The target is a yippee-like protein from flowering plants (Mesangiospermae): MGRLFVITLEGSIYKCKHCQTHFSLADHIISKSFHCSHGRAYLFDKVVNVTVGAKEERMMMTGMHTVVDIFCVGCGSIVGWKYEAAHDKSQKYKEGKFILERFKVAGPDGSLYTVSHDDELGSDDEP

The starting binder is an antibody Fv: VH: QITLKESGPTLVKPTQTLTLTCTFSGFSISSYGFGASWIRQPPGKALEWLASIYLNDNKFYNPSLKSRLTVTKDTSKNQVVLTMTNMDPVDTATYYCARSMPEPLDYWGQGTLVTVSS VL: DIQMTQSPSSLSTSVGDRVTITCRASQDISYDLAWYQQKPGKAPKLLIYDATSLQSGVASRFSGSGSGTDFTFTISSLQPEDVATYFCQQYNSIPYTFGQGTKLEIK

Modelled complex:
């Protein structure tokens, strides 16, 4: 009691590559087929230890979405976005879900994202 | 509006311990997204990263200097403190503190020249 | 340790010219690269982060590109106030390391 509250996860953890703050578990991945401007991104059902930015409307690969940027509570690194609303009915499954940009996180085995694993860049979004 | 200021001795004798304080103004070091780094620049040489500390109290040190460095924060004074033991003339440099946000250093102090000399 | 090698070490050019500075990492650093401007007697100023993202309040004539090991910093049209030393920094893995700098001057 009395210290900064940061949630500690157990299992196959995705975490901030710089400050090691825990974000999510491999079991929470919905899709690995997303992209950001810096390569591959994963869609997660739940993400902890982030703060949110202002709501923004963005035209993404699959249409207009209302999103917020998400920031690591430990170091302030922008690590992805959260879907607040999807304007297309087919995309509604994204609402309330989180994108983590792979180049911002370390995977469960300590692996870091490298360009050689994904040299084809897309725009933000997908499925 | 956000400023950082380094303070501490400008002259240190070999073997002494250097203690530098970075005071934040316009930003609370208890805020989400807080991170701070210490960087030094020897005269005429490249910048060298020394240490970083984050809101969750995770600390990272340059491995070549790790045994000599300690970084801490004092939230009551809104300060970050660097301690470097066993100073040597080769440690003569300008020492900077900077805010680490999100990993790049977006706000820097003015720097303080520390001379190590007998 | 990841070595950052900048090229050129110095550059003299005219106002209005396009300036290009490169930075090469000794191993893959993904997009974890920043560009700084440092004027004599002053602390560095962040211009570009995550290789390509323009820092808030920085003029749009500055840009960055690249990923992996090869990175480029560009000033599209040099202005008199851009005279400074420019350097890159990797933050992919500790120790975080800086390039030696490129001194930019006007003819």
């Amino acid at each position: 009691m009395g210290r900064l509250f940061v949630i500690t996860l157990e299992g196959s953890i995705y975490k901030c590559k710089h400050c090691q703050t825990h974000f999510s578990l491999a079991d929470h991945i919905i899709s690995k087929s997303f992209h950001c401007s810096h390569g591959r991104a994963y869609l997660f059902d739940k993400v902890v230890n982030v703060t949110v930015g202002a709501k923004e409307e963005r035209m993404m690969m699959t249409g207009m979405h209302t999103v917020v940027d998400i920031f690591c509570v430990g170091c302030g690194s922008i690590v992805g976005w959260k879907y607040e609303a999807a304007h297309d009915k087919s995309q509604k499954y994204k609402e309330g879900k989180f994108i983590l940009e792979r180049f911002k996180v370390a995977g469960p085995d300590g692996s870091l994202y490298t360009v050689s694993h994904d040299d084809e860049l897309g725009s933000d979004d997908e499925p | 509006q956000i400023t950082l200021k380094e303070s501490g001795p400008t002259l240190v004798k070999p073997t002494q311990t250097l203690t530098l304080t970075c005071t934040f103004s316009g930003f609370s070091i208890s805020s989400y997204g807080f991170g701070a780094s210490w960087i030094r620049q020897p005269p005429g040489k490249a910048l060298e990263w020394l240490a970083s500390i984050y809101l969750n109290d995770n600390k990272f040190y340059n491995p070549s200097l790790k045994s000599r460095l300690t970084v801490t924060k004092d939230t009551s004074k809104n300060q970050v403190v660097l301690t470097m033991t066993n100073m040597d003339p080769v440690d003569t440099a300008t020492y900077y503190c900077a805010r680490s946000m999100p990993e790049p250093l977006d706000y820097w102090g003015q720097g303080t020249l520390v001379t190590v000399s007998s | 340790d990841i070595q950052m090698t900048q090229s050129p070490s110095s550059l003299s050019t005219s106002v209005g010219d396009r300036v290009t500075i490169t930075c090469r990492a000794s191993q893959d650093i993904s997009y974890d690269l920043a560009w700084y401007q440092q004027k004599p007697g002053k602390a560095p100023k962040l211009l570009i982060y995550d290789a390509t993202s323009l820092q808030s309040g920085v003029a749009s004539r500055f840009s960055g590109s690249g990923s992996g090991t090869d990175f480029t910093f560009t000033i599209s049209s040099l202005q008199p106030e851009d005279v400074a030393t420019y350097f890159c920094q990797q933050y992919n893995s500790i120790p975080y390391t800086f390039g030696q700098g490129t001194k930019l001057e006007i003819k």

Numbering is sequential along each chain. Binder residues are marked VH or VL, and all others belong to the target. The structures and binding effects described here are all computed, and none has been measured.

At the site, VH meets the target loops around Cys19 and Val73 to Cys75. VL covers His18, His38, Phe103, Thr114 and Val115, and forms salt bridges with Lys17 and Lys104. Each mutant is built on, and compared with, the best design so far, called the working design.

## Mutant 1: VH 56 and VL 50

With methionine in place of VH Asn56 and leucine in place of VL Asp50, predicted binding gets worse. The asparagine hydrogen bonds to Thr21 and the aspartate pairs with Lys104, jobs that hydrophobic side chains cannot take over. The mutant has no reliable pose, so that explanation is only an inference.

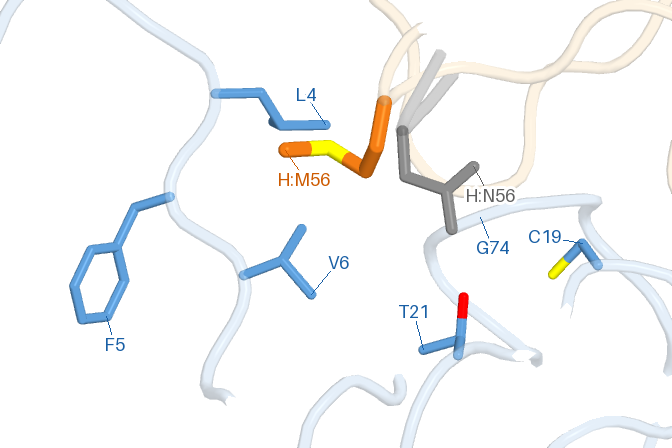
Methionine in place of VH Asn56, overlaid on the earlier pose near Cys19 and Thr21, with the old side chain gray, the new one orange and target residues blue. Only one of the repeated predictions is pictured each time, with dashes for its possible hydrogen bonds; the description keeps to bonds found in a majority of the models.

## Mutant 2: VH 54 and 60

Per the model, phenylalanine in place of VH Tyr54 with histidine in place of VH Phe60 probably impairs recognition. Both original rings rest against Cys19, with the tyrosine also reaching Gly74 and Cys75. One ring loses its hydroxyl and the other becomes more polar, but the modelled complex is too uncertain to show which matters.

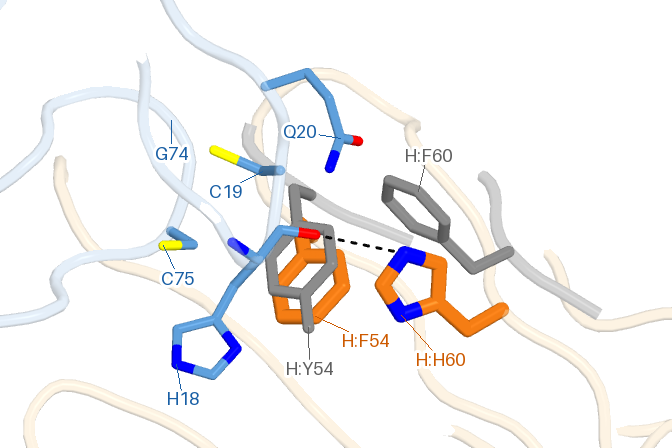
Phenylalanine in place of VH Tyr54 and histidine in place of VH Phe60, beside Cys19 and Cys75.

## Mutant 3: VH 56 and 102

The mutant with proline in place of VH Asn56 and glycine in place of VH Pro102 should bind far more tightly than the working design. VH Pro102 only grazes Cys75 to Ser77, whereas glycine makes a backbone hydrogen bond with Cys75. Glycine is flexible and has the amide hydrogen that proline lacks, which plausibly allows this pairing.

VH Pro56 gives up the Thr21 bond and just brushes Leu4, while VL Ser67 gains contact with Val115. This mutant cannot separate the two replacements, and both are carried forward.

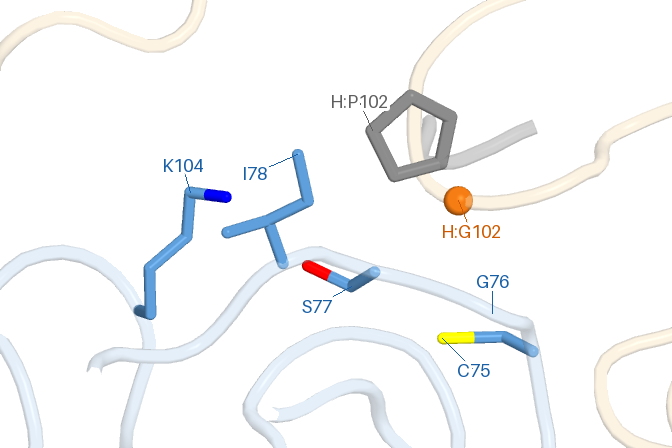
Glycine in place of VH Pro102, alongside Cys75, Gly76 and Ser77.

## Mutant 4: VH 102 and VL 30

With serine in place of VH Gly102 and arginine in place of VL Ser30, modelled binding is sharply reduced. No dependable pose emerges. Serine may disturb the backbone pairing with Cys75, or arginine may be too long for a spot where VL Ser30 skims Phe103, Tyr113 and Val115.

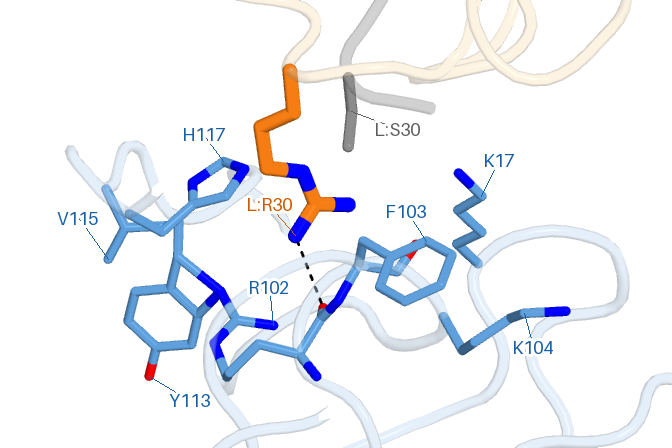
Arginine in place of VL Ser30, near Phe103, Tyr113 and Val115.

## Mutant 5: VL 28

When it comes to tyrosine in place of VL Asp28, predicted binding gets worse. The tyrosine keeps the contact with Thr114 and adds a hydrogen bond to the Val115 backbone. VL Ser67 trades its Val115 contact for a bond to Glu120, and VH Glu103 meets His18. These contacts do not explain the decline.

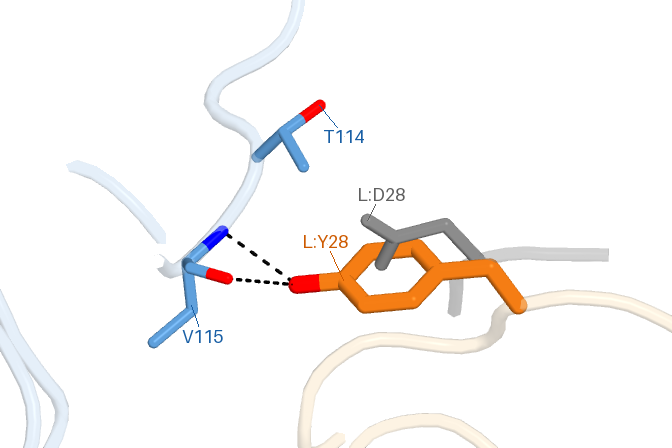
Tyrosine in place of VL Asp28, next to Thr114 and Val115.

## Mutant 6: VL 31 and 96

According to the model, arginine in place of VL Tyr31 with asparagine in place of VL Tyr96 probably impairs recognition severely. Arginine still lies against His38 and Phe103 but loses Val115, and asparagine drops a faint contact with His18. VL Asp50 and VL Thr52 also lose their hydrogen bonds to His38. A flat ring may organize this patch better than a flexible, charged chain.

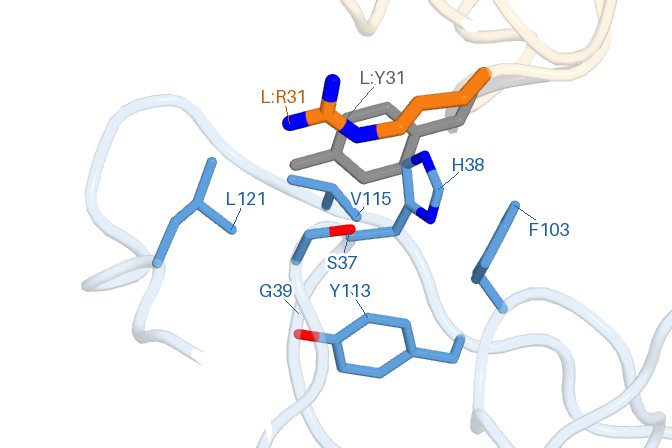
Arginine in place of VL Tyr31, among His38, Phe103 and Val115.

## Mutant 7: VH 33 and 102

The mutant carrying alanine in place of VH Gly33 and tyrosine in place of VH Gly102 is expected to bind less tightly than the working design. The glycines' backbone bonds to Val73 and Cys75 disappear, as does the one from VH Leu55 to Gly74. Alanine now touches Cys75, while tyrosine makes only glancing contacts. The added side chains seem to hold the two backbones apart.

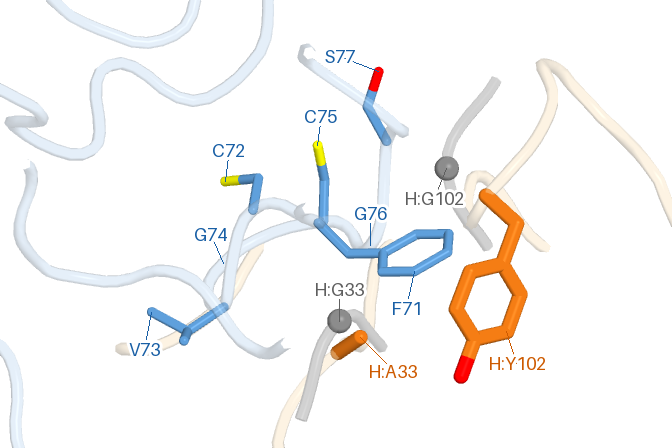
Alanine in place of VH Gly33 and tyrosine in place of VH Gly102, along Phe71 to Ser77.

## Mutant 8: VH 103 and VL 50

With leucine in place of both VH Glu103 and VL Asp50, computed binding falls steeply. The glutamate has no stable partner, but the aspartate engages His38, Phe103 and Lys104. The model cannot place this mutant with confidence. Losing the Lys104 salt bridge is a reasonable suspect, as in mutant 1, though neither tests it alone.

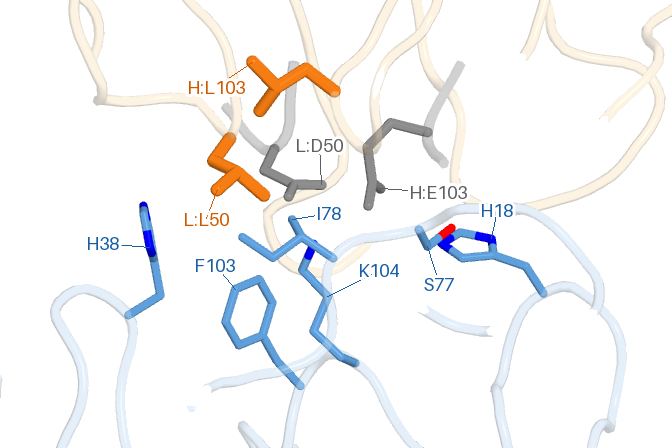
Leucine in place of VH Glu103 and VL Asp50, with His18, His38 and Lys104.

## Mutant 9: VH 33 and 55

Now, with leucine in place of VH Gly33 and valine in place of VH Leu55, predicted binding weakens. The new leucine leans on Thr51 and Phe71, and its backbone bonds to Gly76 instead of Val73. Valine keeps the Gly74 bond but loses Leu4. VH Tyr54 also leaves Cys19, and these losses apparently outweigh the gains, which include a bond from VH Glu103 to His18.

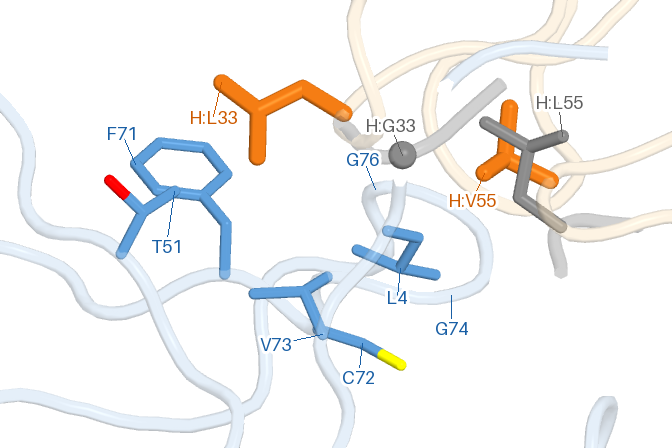
Leucine in place of VH Gly33 and valine in place of VH Leu55, near Leu4, Thr51 and Gly74.

## Mutant 10: VH 58 and VL 31

Per the model, aspartate in place of VH Asn58 with phenylalanine in place of VL Tyr31 probably does great harm to recognition. The asparagine hydrogen bonds to the Cys19 backbone, and the tyrosine sits against His38, Phe103 and Val115. Both replacements roughly preserve shape but remove a hydrogen bond donor. Without a trustworthy pose, the cause stays open.

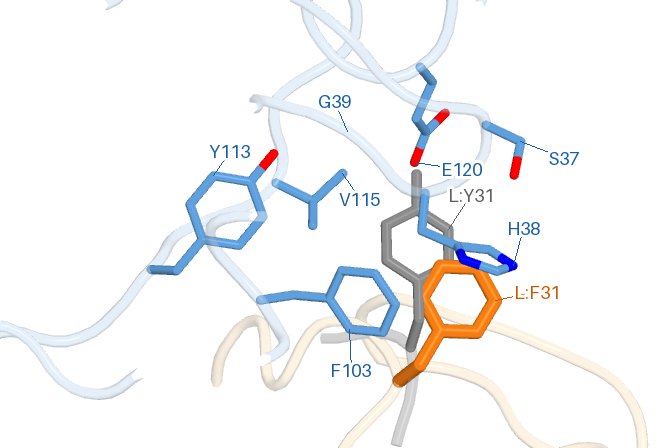
Phenylalanine in place of VL Tyr31, with His38, Phe103 and Val115.

## Mutant 11: VH 54 and 102

The mutant with leucine in place of VH Tyr54 and asparagine in place of VH Gly102 should bind far less tightly than the working design. The binder shifts, taking leucine to Leu4 and asparagine to Thr8, away from the old partners Cys19 and Cys75. VH Phe60 and VL Tyr91 lose Cys19 and His18 respectively, which suggests that one or both original residues anchor the pose.

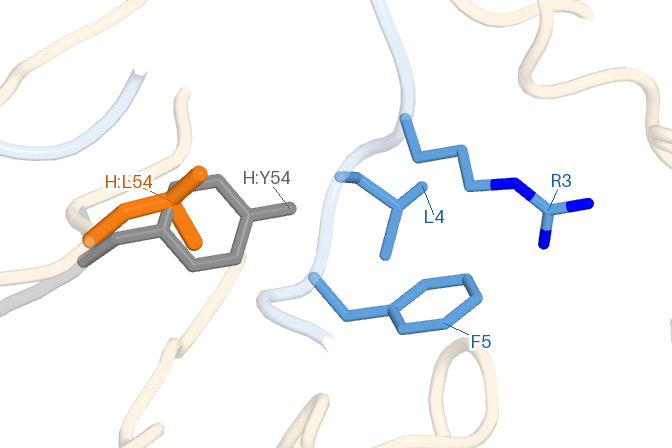
Leucine in place of VH Tyr54 near Arg3, Leu4 and Phe5, with the old binder overlaid on the new pose.

## Mutant 12: VH 103

With glycine in place of VH Glu103, modelled binding is enhanced. The glutamate holds no lasting contact, and glycine only brushes His18, so new contacts hardly account for the gain. Removing an unpaired charge or freeing the loop may help. The glycine joins the working design.

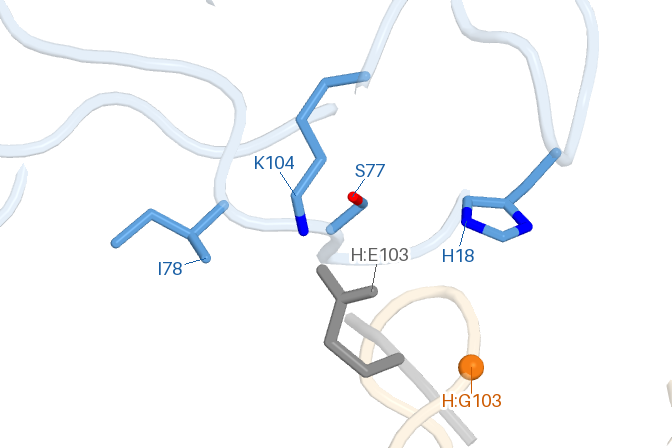
Glycine in place of VH Glu103, near His18, Ser77 and Lys104.

## Mutant 13: VL 32 and 53

When it comes to serine in place of VL Asp32 and aspartate in place of VL Ser53, predicted binding gets better. The Lys17 salt bridge gives way to hydrogen bonds from VL Ser32 and VL Asn92. VL Asp53 bonds to His38, taking over from VL Thr52, and VL Tyr96 bonds to His18. This wider polar network may be worth more than the ion pair. Both replacements are kept, with their separate effects unknown.

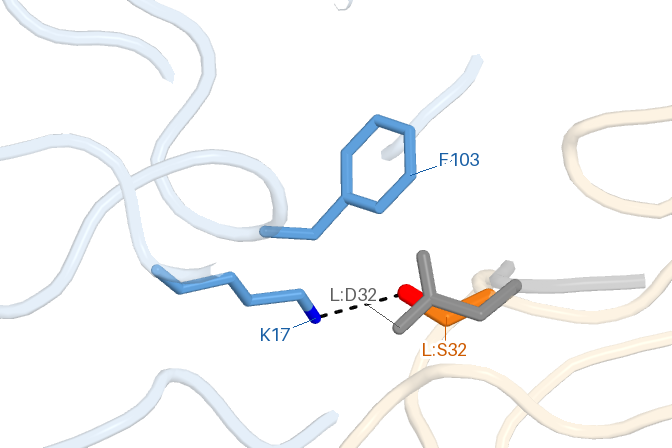
Serine in place of VL Asp32, beside Lys17 and Phe103.

## Mutant 14: VH 102

By the model's account, proline in place of VH Gly102 probably impairs recognition greatly. Proline presses against His18, Cys75 and Ser77, but the backbone bond to Cys75 is gone, and VL Asp28 loses its bond to Ser116. This single replacement isolates the value of the glycine and suggests that extra packing cannot make up for backbone pairing. The glycine stays.

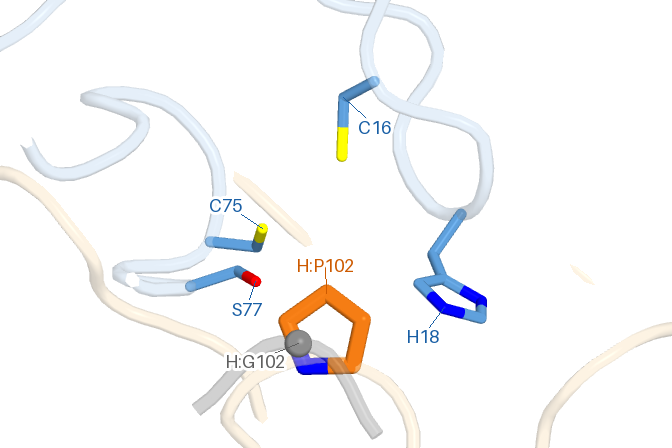
Proline in place of VH Gly102, with His18, Cys75 and Ser77.

## What the target wants

The best design overall is mutant 13, predicted to bind far better than the start: VH: QITLKESGPTLVKPTQTLTLTCTFSGFSISSYGFGASWIRQPPGKALEWLASIYLPDNKFYNPSLKSRLTVTKDTSKNQVVLTMTNMDPVDTATYYCARSMGGPLDYWGQGTLVTVSS VL: DIQMTQSPSSLSTSVGDRVTITCRASQDISYSLAWYQQKPGKAPKLLIYDATDLQSGVASRFSGSGSGTDFTFTISSLQPEDVATYFCQQYNSIPYTFGQGTKLEIK

It carries VH Pro56, VH Gly102, VH Gly103, VL Ser32 and VL Asp53, and its interface is modelled with confidence.

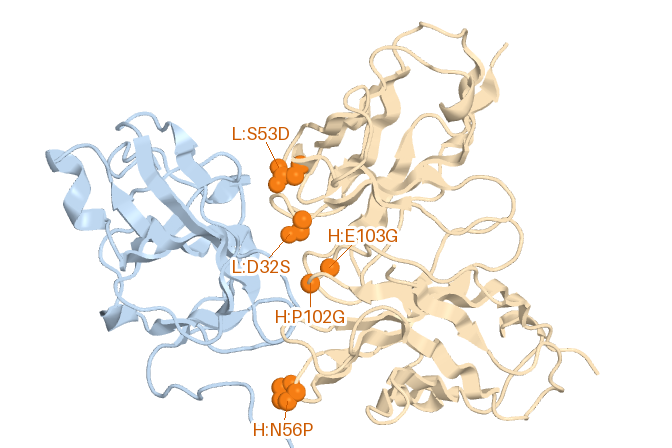
The whole complex, with the target pale blue, the binder pale orange and side chains that differ from the start as orange spheres.

The predictions favor a binder that pairs its backbone with the target's Val73 to Gly76 loop, through VH Gly33, VH Leu55 and, most clearly, VH Gly102. Glycine is also preferred to glutamate at VH 103. Around His18 and Cys19, the favored design offers rings (VH Tyr54, VH Phe60, VL Tyr91) and hydrogen bonds (VH Asn58, VL Tyr96).

Across the rest of the site, the predictions favor VL Tyr31 against His38 and Phe103, small neutral polar partners for Lys17, and aspartates at VL 28, 50 and 53, facing Thr114, Lys104 and His38 respectively.

The clearest things to avoid are proline at VH 102 and tyrosine at VL 28. Paired replacements also argue, less directly, against adding side chains at VH 33 or 102, putting leucine at VL 50, or replacing the tyrosines at VH 54 and VL 31.